Interviewer: What is the target, and where does the binder sit?

Designer: It is the head completion adaptor from Schizotequatrovirus. The binder, a nanobody, sits on a helical surface where hydrophobic side chains lie among charged ones. All structures and binding effects here are model predictions, and experiments might show otherwise.

Interviewer: The target sequence is: MDIGTLTALCERAALLSVHLPVEKRDRCLSMIDVLLANSYWPDLKIGGWLEHIITVCIENGITTIDAEREFSRPIKHAYYRSIGLEPPVTIDLSRAP

The starting nanobody is: EVQLVESGGGLVQPGGSLRLSCAASGRSISTLSMAWYRQAPGKGRELVAGITISGFTTYADSVKGRFTISRDNAKNTLYLQMNSLRPEDTAVYYCVAAEPRGIGSLLGSTGSAGYWGQGTLVTVSS

Predicted starting complex, target first:
Amino acid sequence: MDIGTLTALCERAALLSVHLPVEKRDRCLSMIDVLLANSYWPDLKIGGWLEHIITVCIENGITTIDAEREFSRPIKHAYYRSIGLEPPVTIDLSRAP
Amino acid sequence: EVQLVESGGGLVQPGGSLRLSCAASGRSISTLSMAWYRQAPGKGRELVAGITISGFTTYADSVKGRFTISRDNAKNTLYLQMNSLRPEDTAVYYCVAAEPRGIGSLLGSTGSAGYWGQGTLVTVSS
């Protein structure tokens, strides 16, 4: 993933993660540092880790997240660009393959 | 390397205000994530406030609405405006900085990543 895009996503995820209970907070913040050290990982793997962190935040009452706008859309745009495709205009997240 | 020097600590009455400054040298703070930590006597260090390279901020629940973190990239200086001070805010306050890949350690309990100042004492007492 482009390092600029990864850094922006990781900064936002870190700012959310600081509000988690201490054990979950430290785990999520550790994952963020690992992501920033491994920008060469496949975008789907990076995206999976970020979506896990965001899911943990939501499950623990951090409800002010616009997860689609702030995470899902930028992650998908990075993935489609990495395989030479244009991102879809609308993505239905309720329809898993 | 980065050196951080805090100033502006002192003795204030409850309800008072102080502004802490952290002068950075060796590197532009525009390339760093930064935070204020504090350590009260007999307690561990705790995150007070953080600011990302992009300028987003976060605060500990105990200081939210009373404290404001900010920076001036032209002066290479981080600030903490502390209003409505309480006796439980009494602590040594530390300025901390980390490179982008260290933001998780900067904001987490380990606090071991990054560059640390020597601290400035804030005492809130009648």
């Amino acid at each position: 993933m482009d390092i600029g895009t990864l850094t922006a996503l990781c900064e936002r995820a870190a700012l959310l993660s600081v509000h988690l209970p201490v054990e979950k907070r430290d785990r999520c913040l550790s994952m963020i540092d690992v992501l920033l050290a491994n920008s060469y990982w496949p975008d789907l793997k990076i995206g999976g880790w970020l979506e896990h962190i965001i899911t943990v935040c939501i499950e623990n009452g951090i409800t002010t997240i616009d997860a689609e706008r702030e995470f899902s859309r930028p992650i998908k745009h990075a993935y489609y660009r990495s395989i030479g495709l244009e991102p879809p205009v609308t993505i239905d997240l309720s329809r898993a393959p | 390397e980065v050196q951080l020097v805090e100033s502006g600590g002192g003795l204030v009455q409850p309800g008072g205000s102080l502004r802490l400054s952290c002068a950075a040298s060796g590197r532009s703070i525009s390339t760093l994530s930064m935070a204020w930590y504090r350590q009260a006597p007999g307690k561990g260090r705790e995150l007070v406030a953080g600011i990302t390279i992009s300028g987003f901020t976060t605060y500990a629940d105990s200081v939210k609405g009373r404290f404001t973190i900010s920076r001036d990239n032209a002066k290479n200086t981080l600030y903490l405006q502390m209003n409505s001070l309480r006796p439980e805010d009494t602590a040594v306050y530390y300025c901390v900085a980390a490179e982008p890949r260290g933001i998780g350690s900067l904001l987490g309990s380990t606090g071991s990543a990054g560059y640390w100042g020597q601290g400035t004492l804030v005492t809130v007492s009648s």

Numbering runs sequentially along each chain. In the binder's CDR3, Ser105 hydrogen-bonds to target Asp33, and Ser109 to target Arg25 and Asp26. What is the expected affinity change for S105T+S109R?

Designer: A decrease, with no reliable pose. Larger side chains may disrupt those bonds, but I can't separate the two substitutions.

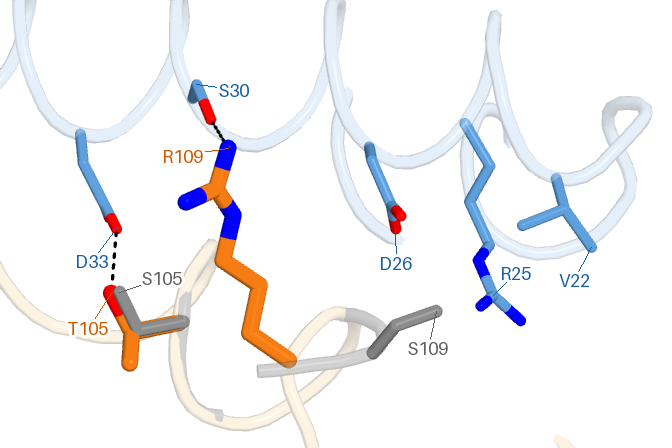
S105T+S109R, with old side chains gray, new ones orange, and target residues, including Arg25, Asp26 and Asp33, blue. In every panel, a dashed line is a polar contact in that particular model; the discussion ignores those that don't recur across predictions.

Interviewer: Thr31 in CDR1 has no consistent target contact. Is T31D an upgrade or a downgrade?

Designer: Neither; a sideways move is predicted. Aspartate finds no steady partner either.

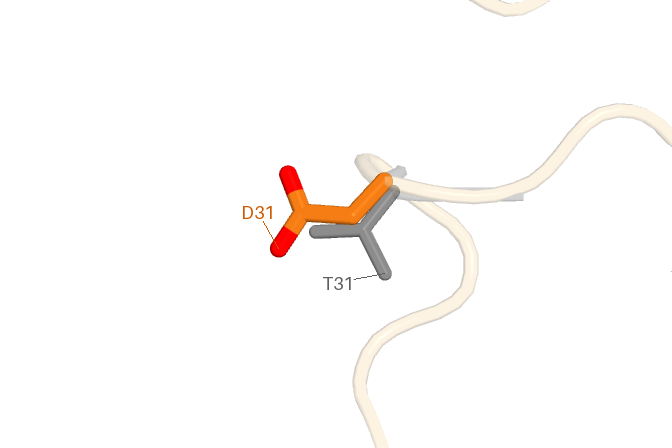
T31D, with no target residue close enough to draw.

Interviewer: Met34, also in CDR1, likewise lacks a steady contact. Should I expect M34N to boost binding?

Designer: No, expect no change. Asparagine also stays out of the interface, which probably explains it.

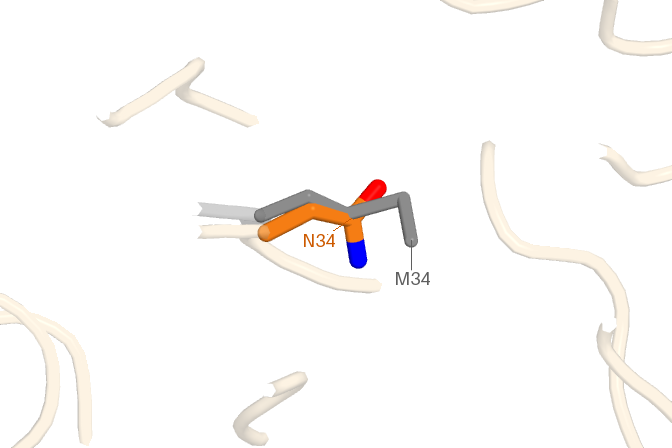
M34N, with no target residue within drawing range.

Interviewer: Binder Arg101 grazes target Asp33, Leu36 and Ala37. With R101Y, does the binder hold on any differently?

Designer: Yes, it is predicted to lose hold, and its placement becomes uncertain. Arginine's faint contacts don't explain why.

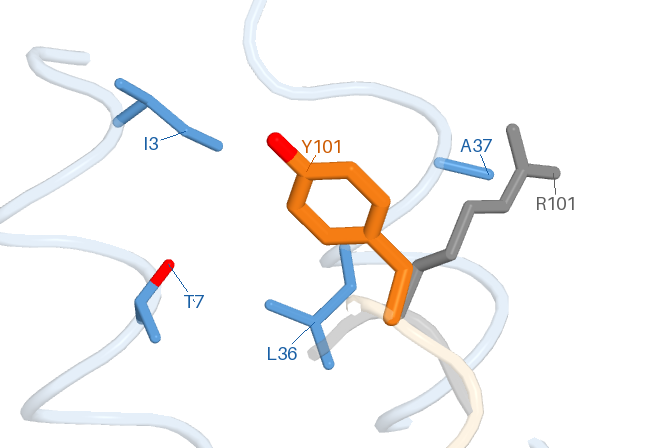
R101Y beside target Ile3, Thr7, Leu36 and Ala37.

Interviewer: Back to binder Ser109 and its bonds to target Arg25 and Asp26. What does S109G do to affinity?

Designer: It reduces predicted affinity, leaving no dependable pose. Glycine removes the hydroxyl and may loosen the loop. Both designs lacking this serine decline, suggesting its bonds matter.

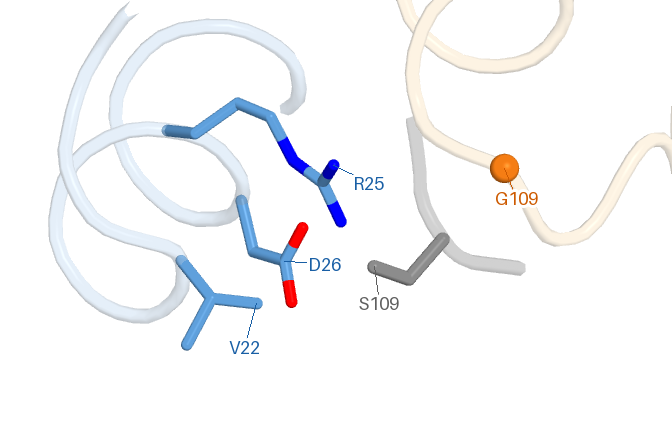
S109G beside target Val22, Arg25 and Asp26.

Interviewer: The parent is still the starting design, whose Ile103 rests against target Glu11 and Ala14. What affinity change is expected for I103L?

Designer: An increase, making this the new parent. Leucine keeps both contacts, reaches target Leu36 and adds a backbone hydrogen bond to Asp33. Branching farther from the backbone may let it settle more comfortably against the helices.

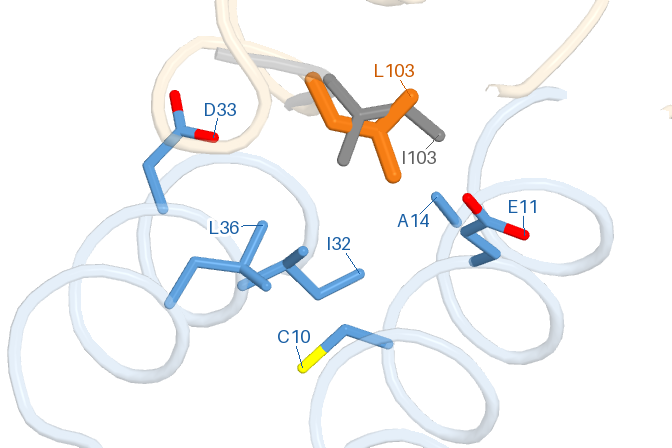
I103L among target Glu11, Ala14, Asp33 and Leu36.

Interviewer: Next door, binder Gly102 only brushes target Asp33. Is G102N an upgrade or a downgrade?

Designer: A predicted upgrade, and it carries forward. Asparagine still only brushes Asp33, while binder Arg101 loses its packing against target Ala37, so the contacts don't explain the gain.

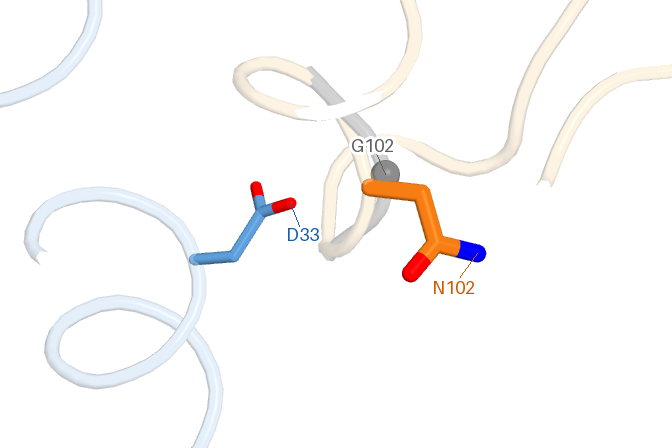
G102N beside target Asp33.

Interviewer: Gly108 in CDR3 lightly touches target Arg25, Asp26 and Leu29. Should I expect G108S to boost binding?

Designer: Yes, a boost is predicted, and this becomes the parent. Binder Ser108 and Leu107 both gain backbone hydrogen bonds to Arg25. Serine is less flexible than glycine and may steady the loop in a shape that suits those bonds.

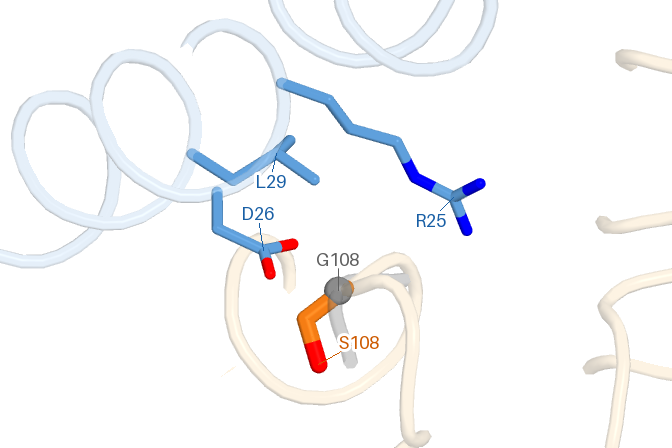
G108S beside target Arg25, Asp26 and Leu29.

Interviewer: In CDR2, Ser54 hydrogen-bonds to target Glu11 through backbone and side chain, and Phe56 lies against target Leu15. Does S54R+F56G change the binder's hold?

Designer: Yes, the modelled hold improves, and both substitutions join the parent. Arg54 forms a salt bridge with Glu11, hydrogen-bonds to the backbone of target Gly4, and lies along Thr7, Ala8 and Glu11. Gly56 hardly reaches Leu15. A long, positive side chain plausibly suits this acidic spot, but neither substitution appears alone, so neither gets the credit.

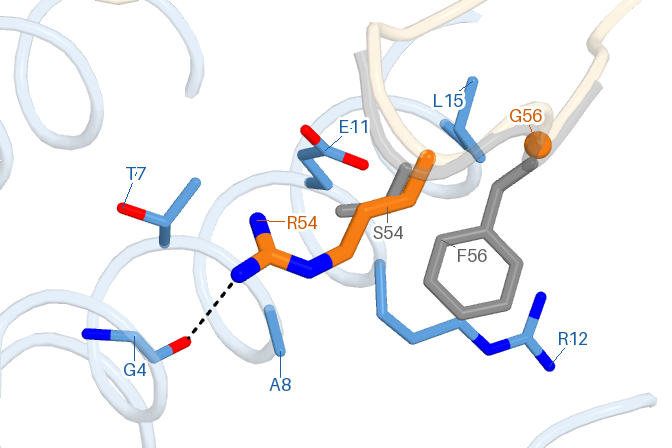
S54R+F56G with target Gly4, Thr7, Ala8, Glu11 and Leu15.

Interviewer: Binder Ser108 has that backbone bond to target Arg25. What does reverting it with S108G do to affinity?

Designer: It lowers computed affinity, so serine stays. The bond disappears, supporting the idea that glycine leaves the loop too mobile. Binder Arg54 also loses its salt bridge and its contact with target Thr7.

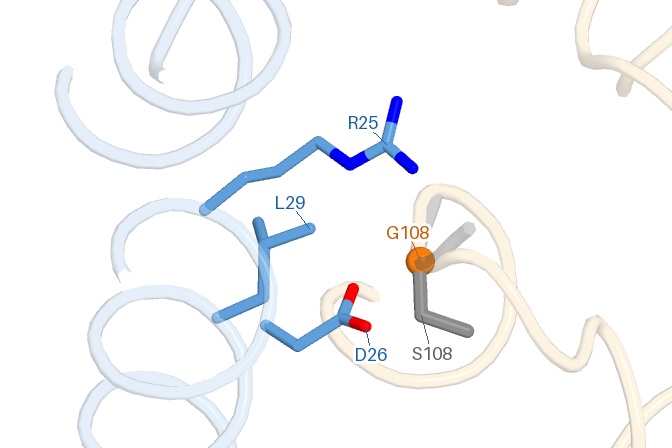
S108G beside target Arg25, Asp26 and Leu29.

Interviewer: Thr57 in CDR2 skims target Leu15. What is the expected affinity change for T57Y?

Designer: None to speak of, so the parent stands. Tyrosine also just skims Leu15. Binder Arg54 loses the same two contacts here, which suggests that its salt bridge isn't essential.

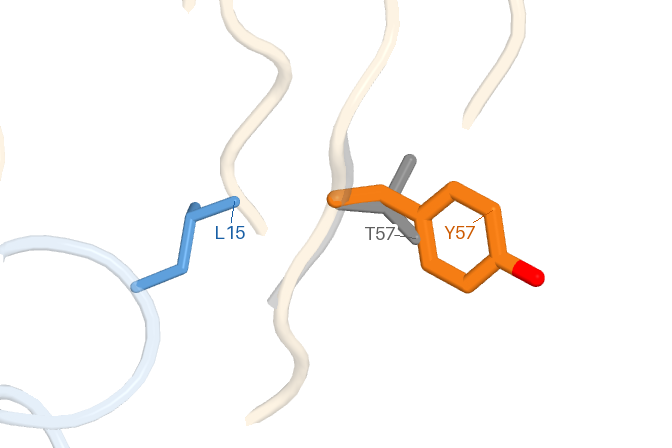
T57Y near target Leu15.

Interviewer: Binder Thr58 packs against target Leu15 and Val18, and hydrogen-bonds to His19 and the Leu15 backbone. Is T58V an upgrade or a downgrade?

Designer: Neither, by prediction, and threonine stays. Valine packs against all three residues but forms neither bond, and binder Asp61 loses its bond to His19. Valine has nearly threonine's shape, so fit may matter more here than the hydroxyl.

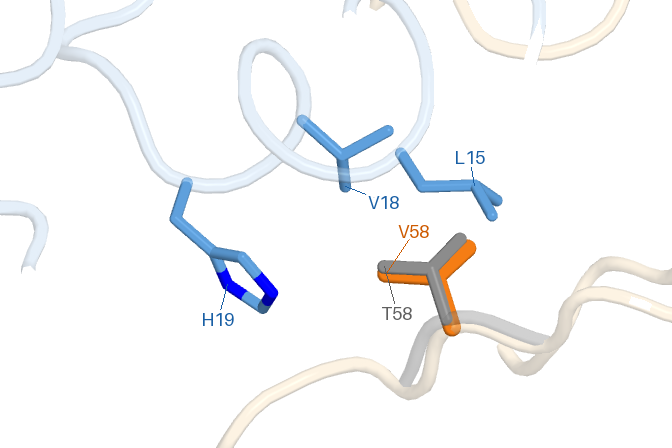
T58V against target Leu15, Val18 and His19.

Interviewer: Returning to binder Ser108, with its backbone bond to target Arg25, should I expect S108F to boost binding?

Designer: No, expect a steep decline. Phenylalanine presses against target Asp26 and Leu29, but the Arg25 bond is gone. Among other shifts, binder Thr58 loses its packing with target Val18. The bulky ring may push the loop out of position and disturb the wider interface.

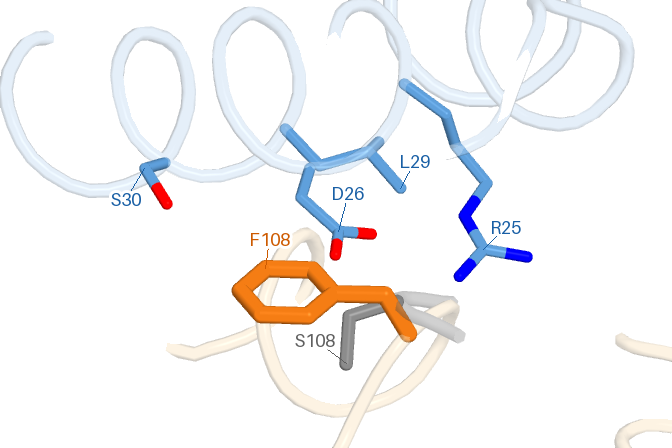
S108F beside target Arg25, Asp26, Leu29 and Ser30.

Interviewer: If S108N replaces that same serine, does the binder hold on any differently?

Designer: Not really; the predicted hold is about the same, and the parent is unchanged. Asparagine preserves the backbone bond to target Arg25, so another compact polar residue seems able to support this loop shape.

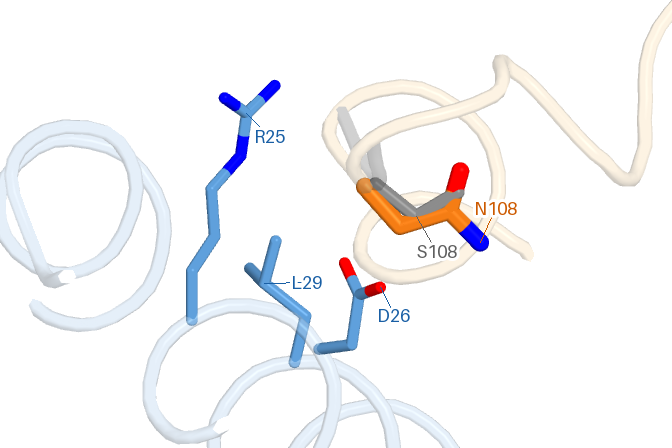
S108N beside target Arg25, Asp26 and Leu29.

Interviewer: Tyr59 in CDR2 has only a glancing contact with target His19. What does Y59F do to affinity?

Designer: It leaves predicted affinity alone and isn't kept. Phenylalanine makes the same glancing contact, so the hydroxyl probably contributes little.

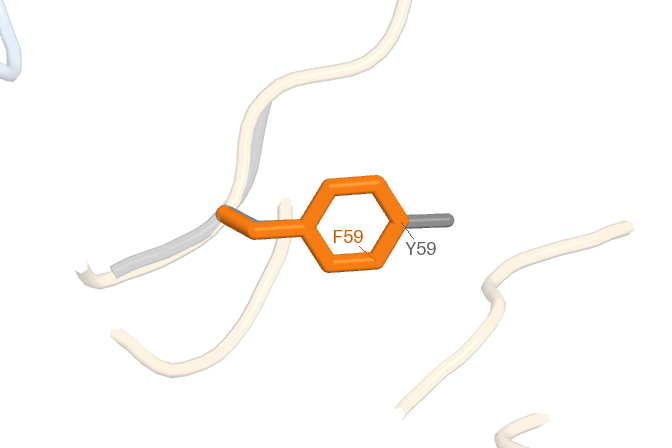
Y59F, with no target residue near enough to draw.

Interviewer: Binder Leu103 sits against target Glu11 and Ala14 with a backbone bond to Asp33, while binder Ser108 bonds to target Arg25. What affinity change is expected for L103R+S108Q?

Designer: A large decrease, without a trustworthy pose. Arginine may fit poorly where leucine packs, and glutamine may be too long for its position. Either or both could be responsible.

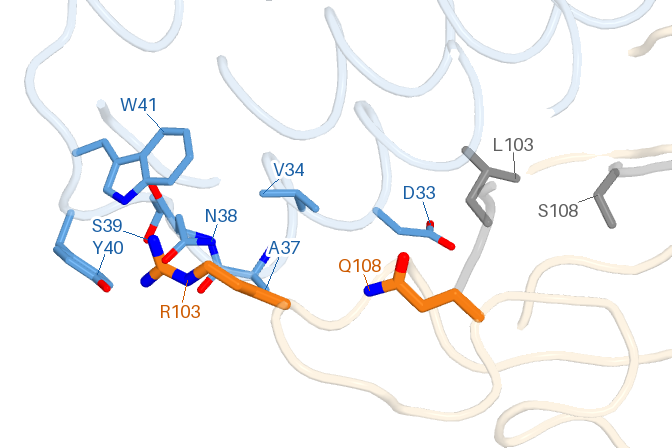
L103R+S108Q laid onto the parent's pose, with target residues including Asp33, Ala37, Tyr40 and Trp41.

Interviewer: Binder Thr58 contacts target Leu15, Val18 and His19. Is T58F an upgrade or a downgrade?

Designer: A predicted downgrade. Phenylalanine meets Val18 and His19 but gives up Leu15 and both hydrogen bonds. In the binder's framework, Leu47 loses its contact with Val18, and Asp61 its bond to His19. Since valine is tolerated without those bonds, excess size is the likelier cause.

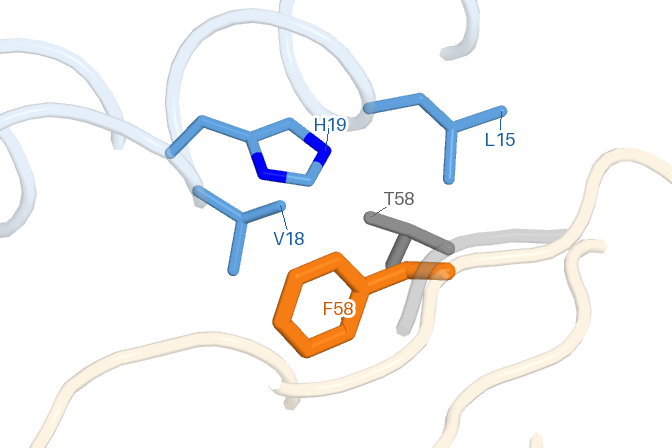
T58F beside target Leu15, Val18 and His19.

Interviewer: Which design comes out best overall?

Designer: The one carrying S54R+F56G+G102N+I103L+G108S. It is predicted to bind far better than the start, with a confidently modelled interface. Its sequence is: EVQLVESGGGLVQPGGSLRLSCAASGRSISTLSMAWYRQAPGKGRELVAGITIRGGTTYADSVKGRFTISRDNAKNTLYLQMNSLRPEDTAVYYCVAAEPRNLGSLLSSTGSAGYWGQGTLVTVSS

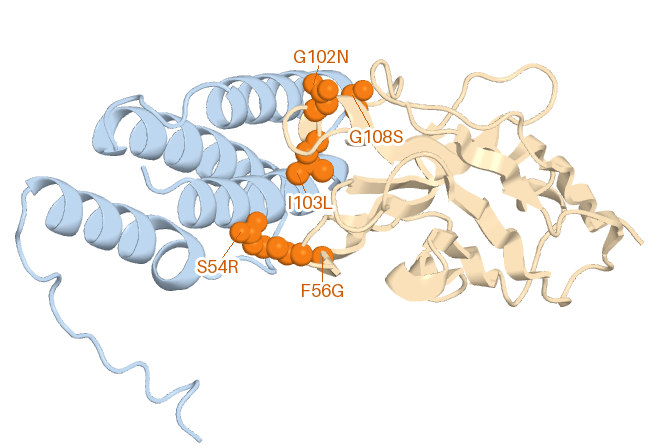
The whole final complex, with the target pale blue, the binder pale orange, and side chains that differ from the start as orange spheres.

Interviewer: What does this target want from a binder?

Designer: The predictions favor a CDR3 that combines hydrophobic packing with hydrogen bonds to the surrounding charged residues. Binder Leu103 covers target Glu11 and Ala14, and binder Leu107 covers Ala14, Val18 and Leu29. Binder residues 103 to 105 bond to target Asp33, and 107 to 109 to target Arg25 or Asp26, largely through backbone bonds. That loop does best with asparagine at 102, leucine at 103, and serine or asparagine at 108, while keeping Arg101, Ser105 and Ser109.

In CDR2, they favor the Arg54 and Gly56 pair, with Arg54 joining Thr52 at target Glu11. Binder position 58 suits a small branched residue, threonine or valine, against target Leu15, Val18 and His19. The substitutions at binder positions 31, 34, 57 and 59 make little predicted difference.

They argue against glycine at binder positions 108 and 109, phenylalanine at 58 and 108, tyrosine at 101, and the pairs S105T+S109R and L103R+S108Q. At 58 and 108 especially, a compact side chain that fits appears to serve better than a large ring.